Substitutions in a nanobody designed against a bacterial methyltransferase

The target is a bacterial methylated-DNA--[protein]-cysteine S-methyltransferase.

Target sequence: MTAFQKLCYDTLKHHVPAGSVTTYGNLAKLMKHPKAYRAVGTAMNKNPNAPEVPCHRVVKSNGELGDYAFGSNLKQKRLQEEGVQVVNNKIVNFKDICL

Starting nanobody, numbered sequentially along the chain: EVQLVESGGGVVQPGGSLRLSCAASGFTISRAFMYWYRQAAGIERELIASINRSGYAYYVDSVKGRFTISRDNSENTMYLQMNSLRAEDTGLYYCTAYRYRNPDDPEGDILEYWGQGTLVTVSS

Every structure and every effect on binding described here comes from computational prediction, not from measurement.

The first variant combines S50V and R53L in the nanobody's CDR2 with D104Q in CDR3, and is predicted to destabilize the complex severely. In the parent sequence, R53 lies against target D96, forming a salt bridge and a backbone-to-backbone hydrogen bond. The backbone of D104 bonds to target K95, while S50 only grazes target P17. Leucine cannot keep the salt bridge, but the variant has no reliable binding geometry, and the damage cannot be assigned to one substitution.

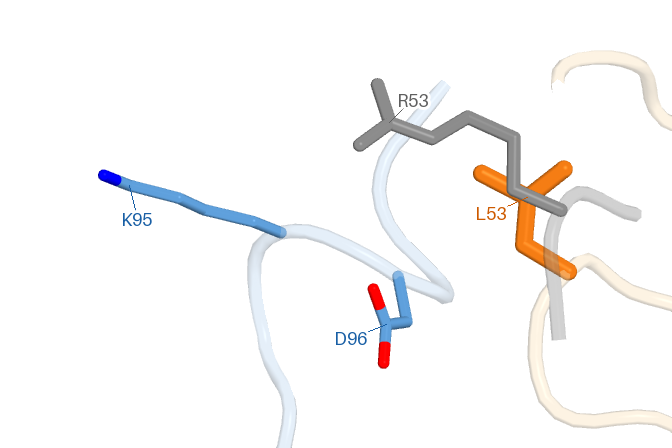
R53L beside target K95 and D96, with the old side chain in gray, the new one in orange and target residues in blue. Each close-up shows one of several predicted models, with close polar atoms joined by dashes; a bond that most other predictions lack is treated as absent in the text.

S50V alone is also expected to hurt badly. Serine makes only marginal contact with target P17, yet with valine the nanobody cannot be placed with any confidence. That contact does not explain so large an effect; the position may need a very small side chain.

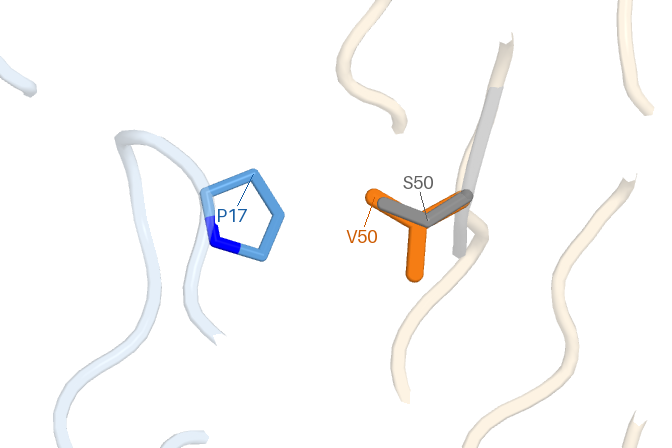
S50V near target P17, with the variant superimposed on the parent's pose.

R53Y, again a single substitution, is predicted to be strongly destabilizing. Tyrosine replaces the flexible, positive side chain next to target D96 with a rigid, neutral ring, and no dependable complex emerges. Arginine probably suits this acidic spot, although its charge and its shape cannot be separated here.

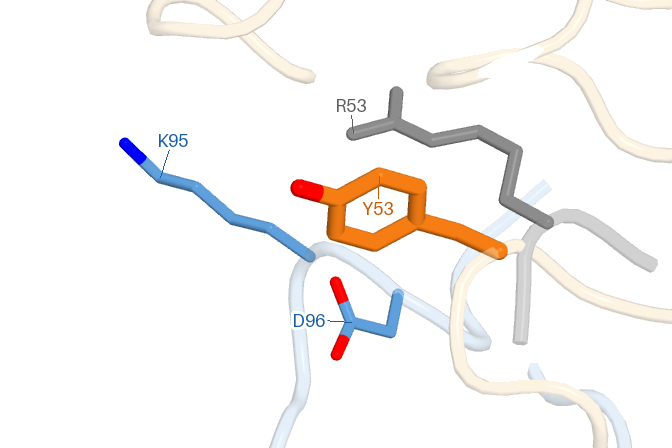
R53Y alongside target K95 and D96.

Combining Y35L in CDR1 with S54R and Y56F in CDR2 is expected to hurt greatly. Y35 normally hydrogen-bonds to the backbone of target H15 and rests against H15 and L99. S54 shares a backbone hydrogen bond with target D96, and Y56 covers target G19. Leucine lacks the reach and hydroxyl of Y35, and arginine adds considerable bulk at 54. Either could matter, but the new contacts are too uncertain to tell.

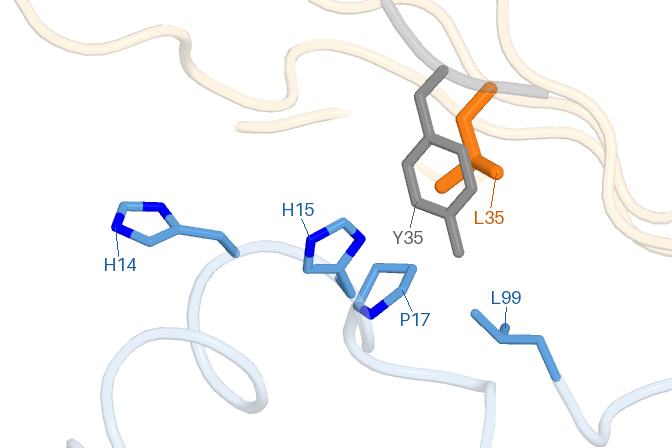
Y35L among target H14, H15, P17 and L99.

S50R brings a large predicted destabilization. The light touch on target P17 gives way to no well-defined interface at all. Since a small hydrophobic residue and a long charged one both fare poorly here, limited room or a structural role for the serine hydroxyl seems plausible.

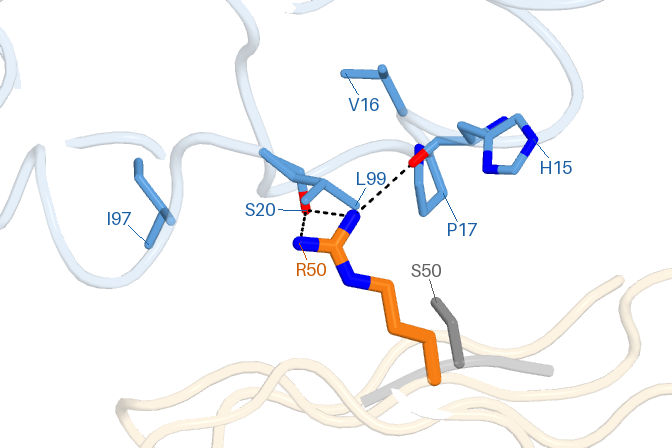
S50R with target H15, V16, P17, S20, I97 and L99.

A variant carrying F33Y, Y35L and R53T is predicted to destabilize the complex sharply. In the parent sequence, CDR1 residue F33 lies across the end of the target chain, from D96 to L99. Tyrosine adds a polar group to this largely nonpolar contact, while the other substitutions remove the side chains that bond to target H15 and D96. With no trustworthy bound structure, all three remain suspects.

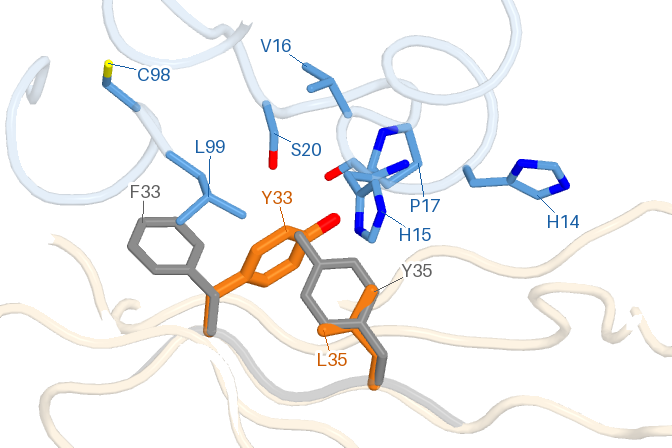
F33Y and Y35L overlaid on the parent's pose, near target residues including H15, P17, C98 and L99.

F33L, Y58F and I110H together are expected to do major harm. Besides the F33 contact, these affect CDR2 residue Y58, which sits on target P17 and A18, and CDR3 residue I110, which nestles among target N26, K29, L30 and L99. A polar histidine may be a poor match for those two leucines, but the variant's placement is unreliable and no substitution is isolated.

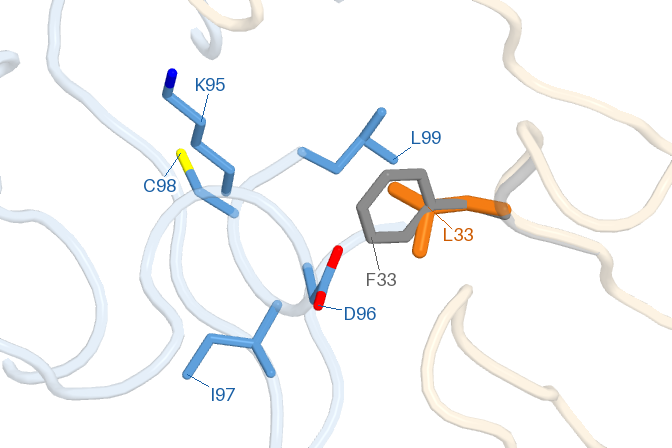
F33L beside target K95 through L99, with the variant aligned to the parent's pose.

The prediction for F33Y, Y35S and D109N is again strong destabilization. Serine is probably too short to reproduce the contacts of Y35 with target H15 and L99, and the ring at 33 again gains a hydroxyl. D109, in CDR3, only brushes target K29, though it could influence loop shape. No credible complex is available to distinguish these explanations, and the starting nanobody remains the parent sequence.

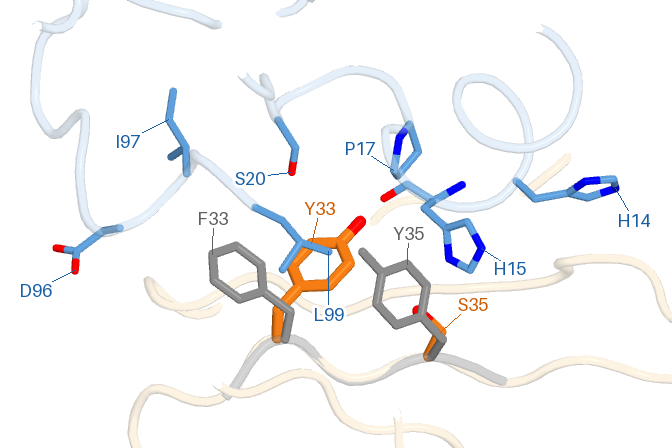
F33Y and Y35S superimposed on the parent's pose, with target residues including H15, D96, I97 and L99.

Y98L, Y100F and E107N, all in CDR3, are together predicted to stabilize the complex. L98 still packs against target H15 and L99, but gives up the tyrosine's hydrogen bond to H15 and its contact with L30. Y100 hydrogen-bonds to target N26 and the backbone of C98; F100 packs against both instead and keeps the contact with L99. N107 retains the backbone hydrogen bond to target K29 and still rests on S61, but bonds to that serine's backbone instead of its side chain.

Elsewhere, F33 loses contact with target D96, Y35 loses contact with target L99, and S54 no longer bonds to D96. The gain therefore comes despite lost hydrogen bonds. Nonpolar side chains may fit better around target L99, since a buried hydroxyl must repay the cost of leaving water, but no single substitution can take the credit. All three are carried forward in the new parent sequence.

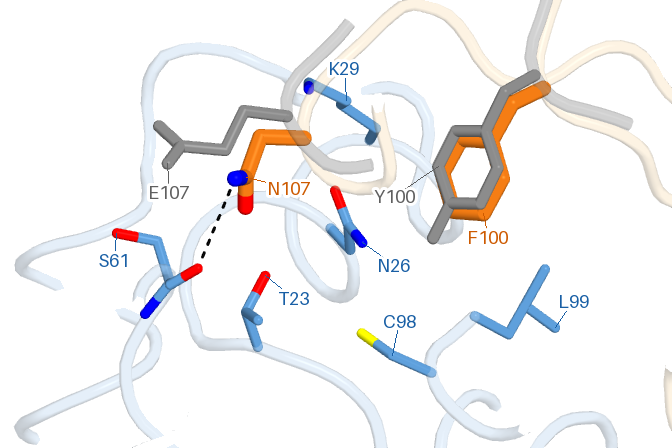
E107N and Y100F with target T23, N26, K29, S61, C98 and L99.

On this background, N52W, Y58I and L98M are expected to hurt severely. CDR2 residue N52 hydrogen-bonds to target S20 and the backbone of G19, an arrangement that bulky tryptophan is unlikely to reproduce. The other substitutions remove the ring over target P17 and A18 and reshape the side chain against H15 and L99. The resulting interface is too uncertain to show which matters most.

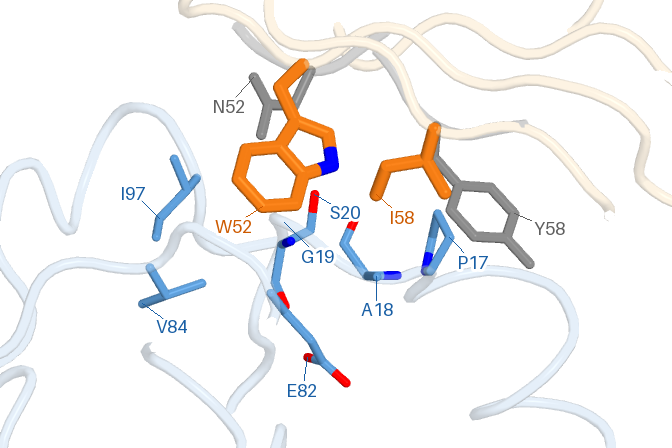
N52W and Y58I overlaid on the parent's pose, near target P17 through S20, E82, V84 and I97.

F33I by itself is predicted to destabilize the complex greatly. The parent's phenylalanine lies against target I97, C98 and L99, whereas the isoleucine variant finds no convincing binding mode. Hydrophobicity alone appears insufficient, perhaps because a branched chain cannot cover the same surface as a flat ring.

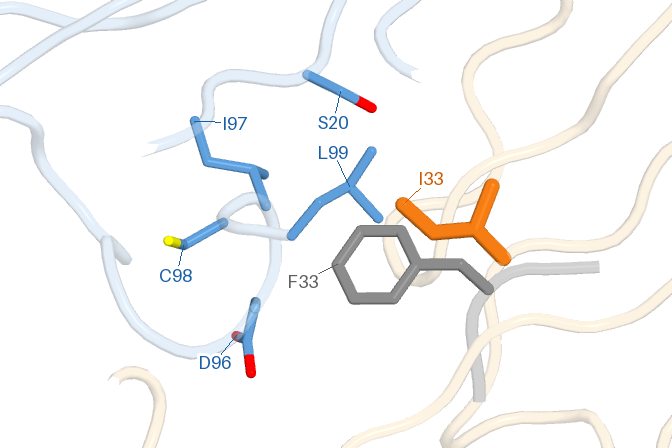
F33I next to target S20 and D96 through L99.

A large loss of stability is predicted for Y58F, F100I and N107T together. F58 keeps the contacts with target P17 and A18. I100, however, loses target C98 and L99 and scarcely reaches N26, while T107 keeps its backbone bond to target K29 but lets go of S61. Binder R53 also trades its backbone bond with target D96 for a hydrogen bond to the backbone of C98. The contacts point toward positions 100 and 107, without clearing Y58F.

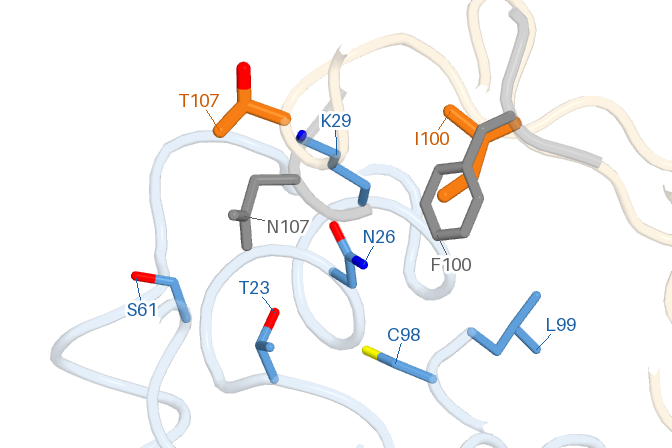
N107T and F100I among target T23, N26, K29, S61, C98 and L99.

N107P is expected to be very damaging. Asparagine links this part of CDR3 to target K29 and S61, and with proline no reliable complex is obtained. Proline has neither a side-chain amide nor a backbone NH, and it restricts the backbone, so it may disrupt both the hydrogen bonding and the shape of the loop.

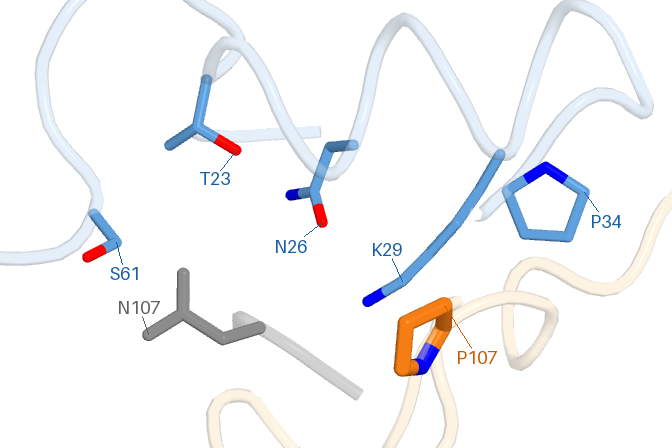
N107P aligned to the parent's pose, with target T23, N26, K29, P34 and S61.

F33W, N107M and I110W are jointly predicted to destabilize the complex by a wide margin. Tryptophans replace both the ring against target I97 to L99 and the isoleucine among target N26, K29, L30 and L99, while methionine removes the amide next to S61. Crowding is a reasonable guess, though the variant cannot be positioned well enough to confirm it.

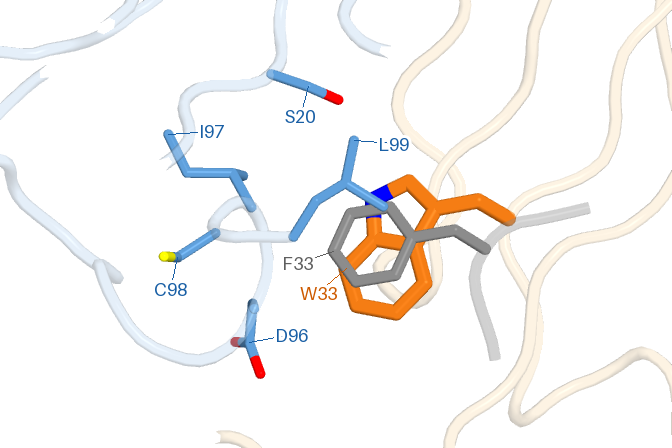
F33W beside target S20 and D96 through L99.

F100I alone is expected to hurt a great deal. Where phenylalanine spans target N26, C98 and L99, isoleucine reaches only L99. The wider interface shifts too: binder F33 leaves target I97 and picks up P17 and S20, and framework residue L47 gains contact with target H14. Framework residue Y37 loses its hydrogen bond to the H14 backbone, and R53 loses its backbone bond to target D96. The ring at 100 may therefore help seat the whole nanobody.

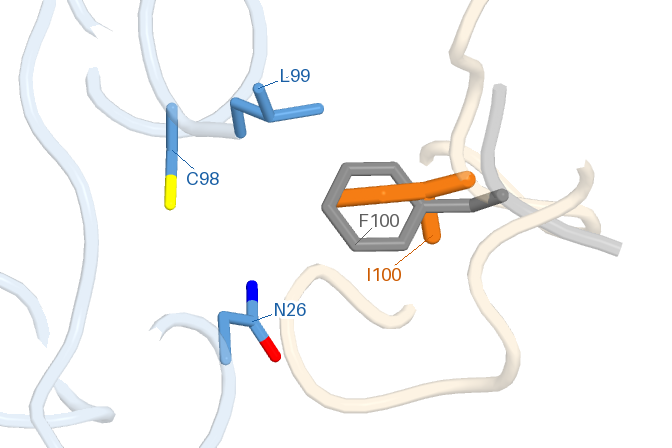
F100I with target N26, C98 and L99.

With F33L as the only substitution, the predicted destabilization is severe. The packing against target I97, C98 and L99 is replaced by no clear binding geometry. Leucine thus fares like isoleucine, strengthening the inference that this surface prefers phenylalanine's size and flat shape.

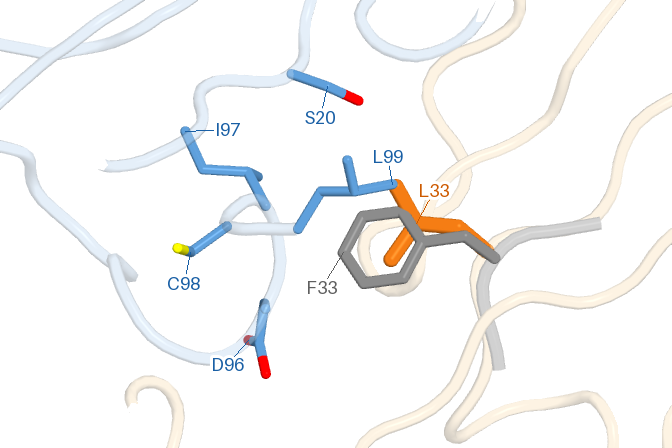
F33L near target S20 and D96 through L99.

P106V in CDR3 is predicted to stabilize the complex and is carried forward. Like proline, valine packs against target F94 and K95 and makes a backbone hydrogen bond to N26, so the contacts do not explain the gain. Valine may let the loop relax while preserving a small nonpolar side chain there.

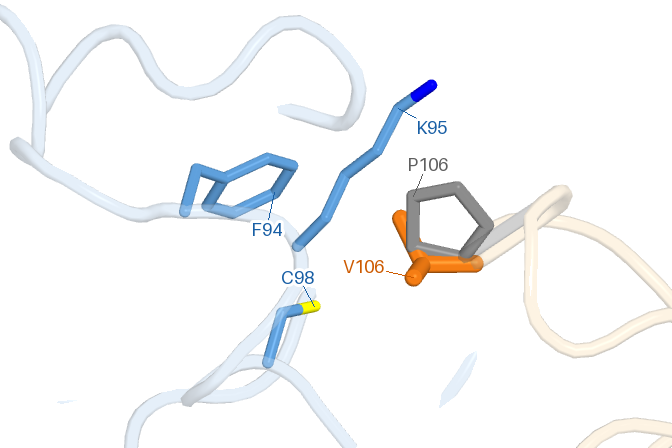
P106V alongside target F94, K95 and C98.

The best design overall carries Y98L, Y100F, P106V and E107N, and is predicted to form a much more stable complex than the starting nanobody.

Final sequence: EVQLVESGGGVVQPGGSLRLSCAASGFTISRAFMYWYRQAAGIERELIASINRSGYAYYVDSVKGRFTISRDNSENTMYLQMNSLRAEDTGLYYCTALRFRNPDDVNGDILEYWGQGTLVTVSS

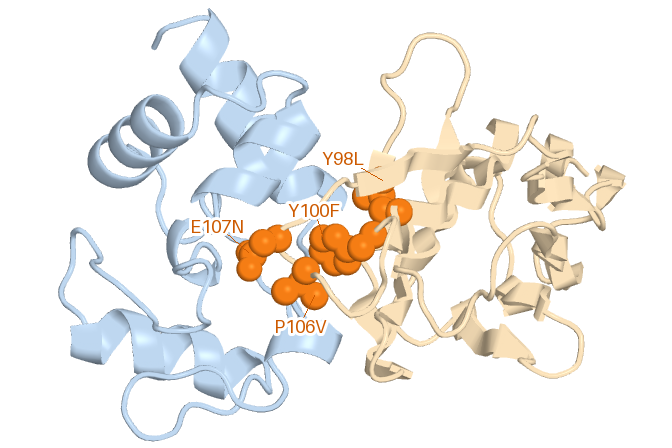
The whole final complex, with the target in pale blue, the nanobody in pale orange and side chains that differ from the start as orange spheres.

Against this target, the predictions favor well-fitted nonpolar side chains around the end of its chain, I97 to L99. The clearest preferences are for phenylalanine at binder positions 33 and 100, where every aliphatic replacement tried alone is expected to hurt greatly. Valine is favored over proline at 106, against target F94 and K95. Leucine at 98, against target H15 and L99, and asparagine at 107, bonding to target K29 and S61, are favored as part of a group with F100.

The predictions also favor keeping a small serine at binder position 50 and arginine at 53. In the final model, R53 packs against target D96 and bonds to the K95 backbone without the original salt bridge, so its value may go beyond charge. The rest of the modelled interface includes Y35 and Y37 bonding to the backbone of target H15 and H14; L47, N52, Y56 and Y58 along the target's P17 to S20 loop; I110 against target N26, K29 and L30; and E112 paired with target K32. None of these binder residues is substituted alone, so the case for keeping them rests mainly on their contacts.

The substitutions to avoid, on these predictions, are leucine or isoleucine at 33, isoleucine at 100, larger residues at 50, tyrosine at 53 and proline at 107. Extra bulk at 33, 52 or 110 and shorter side chains at 35 also look risky, although they appear only in combination with other changes.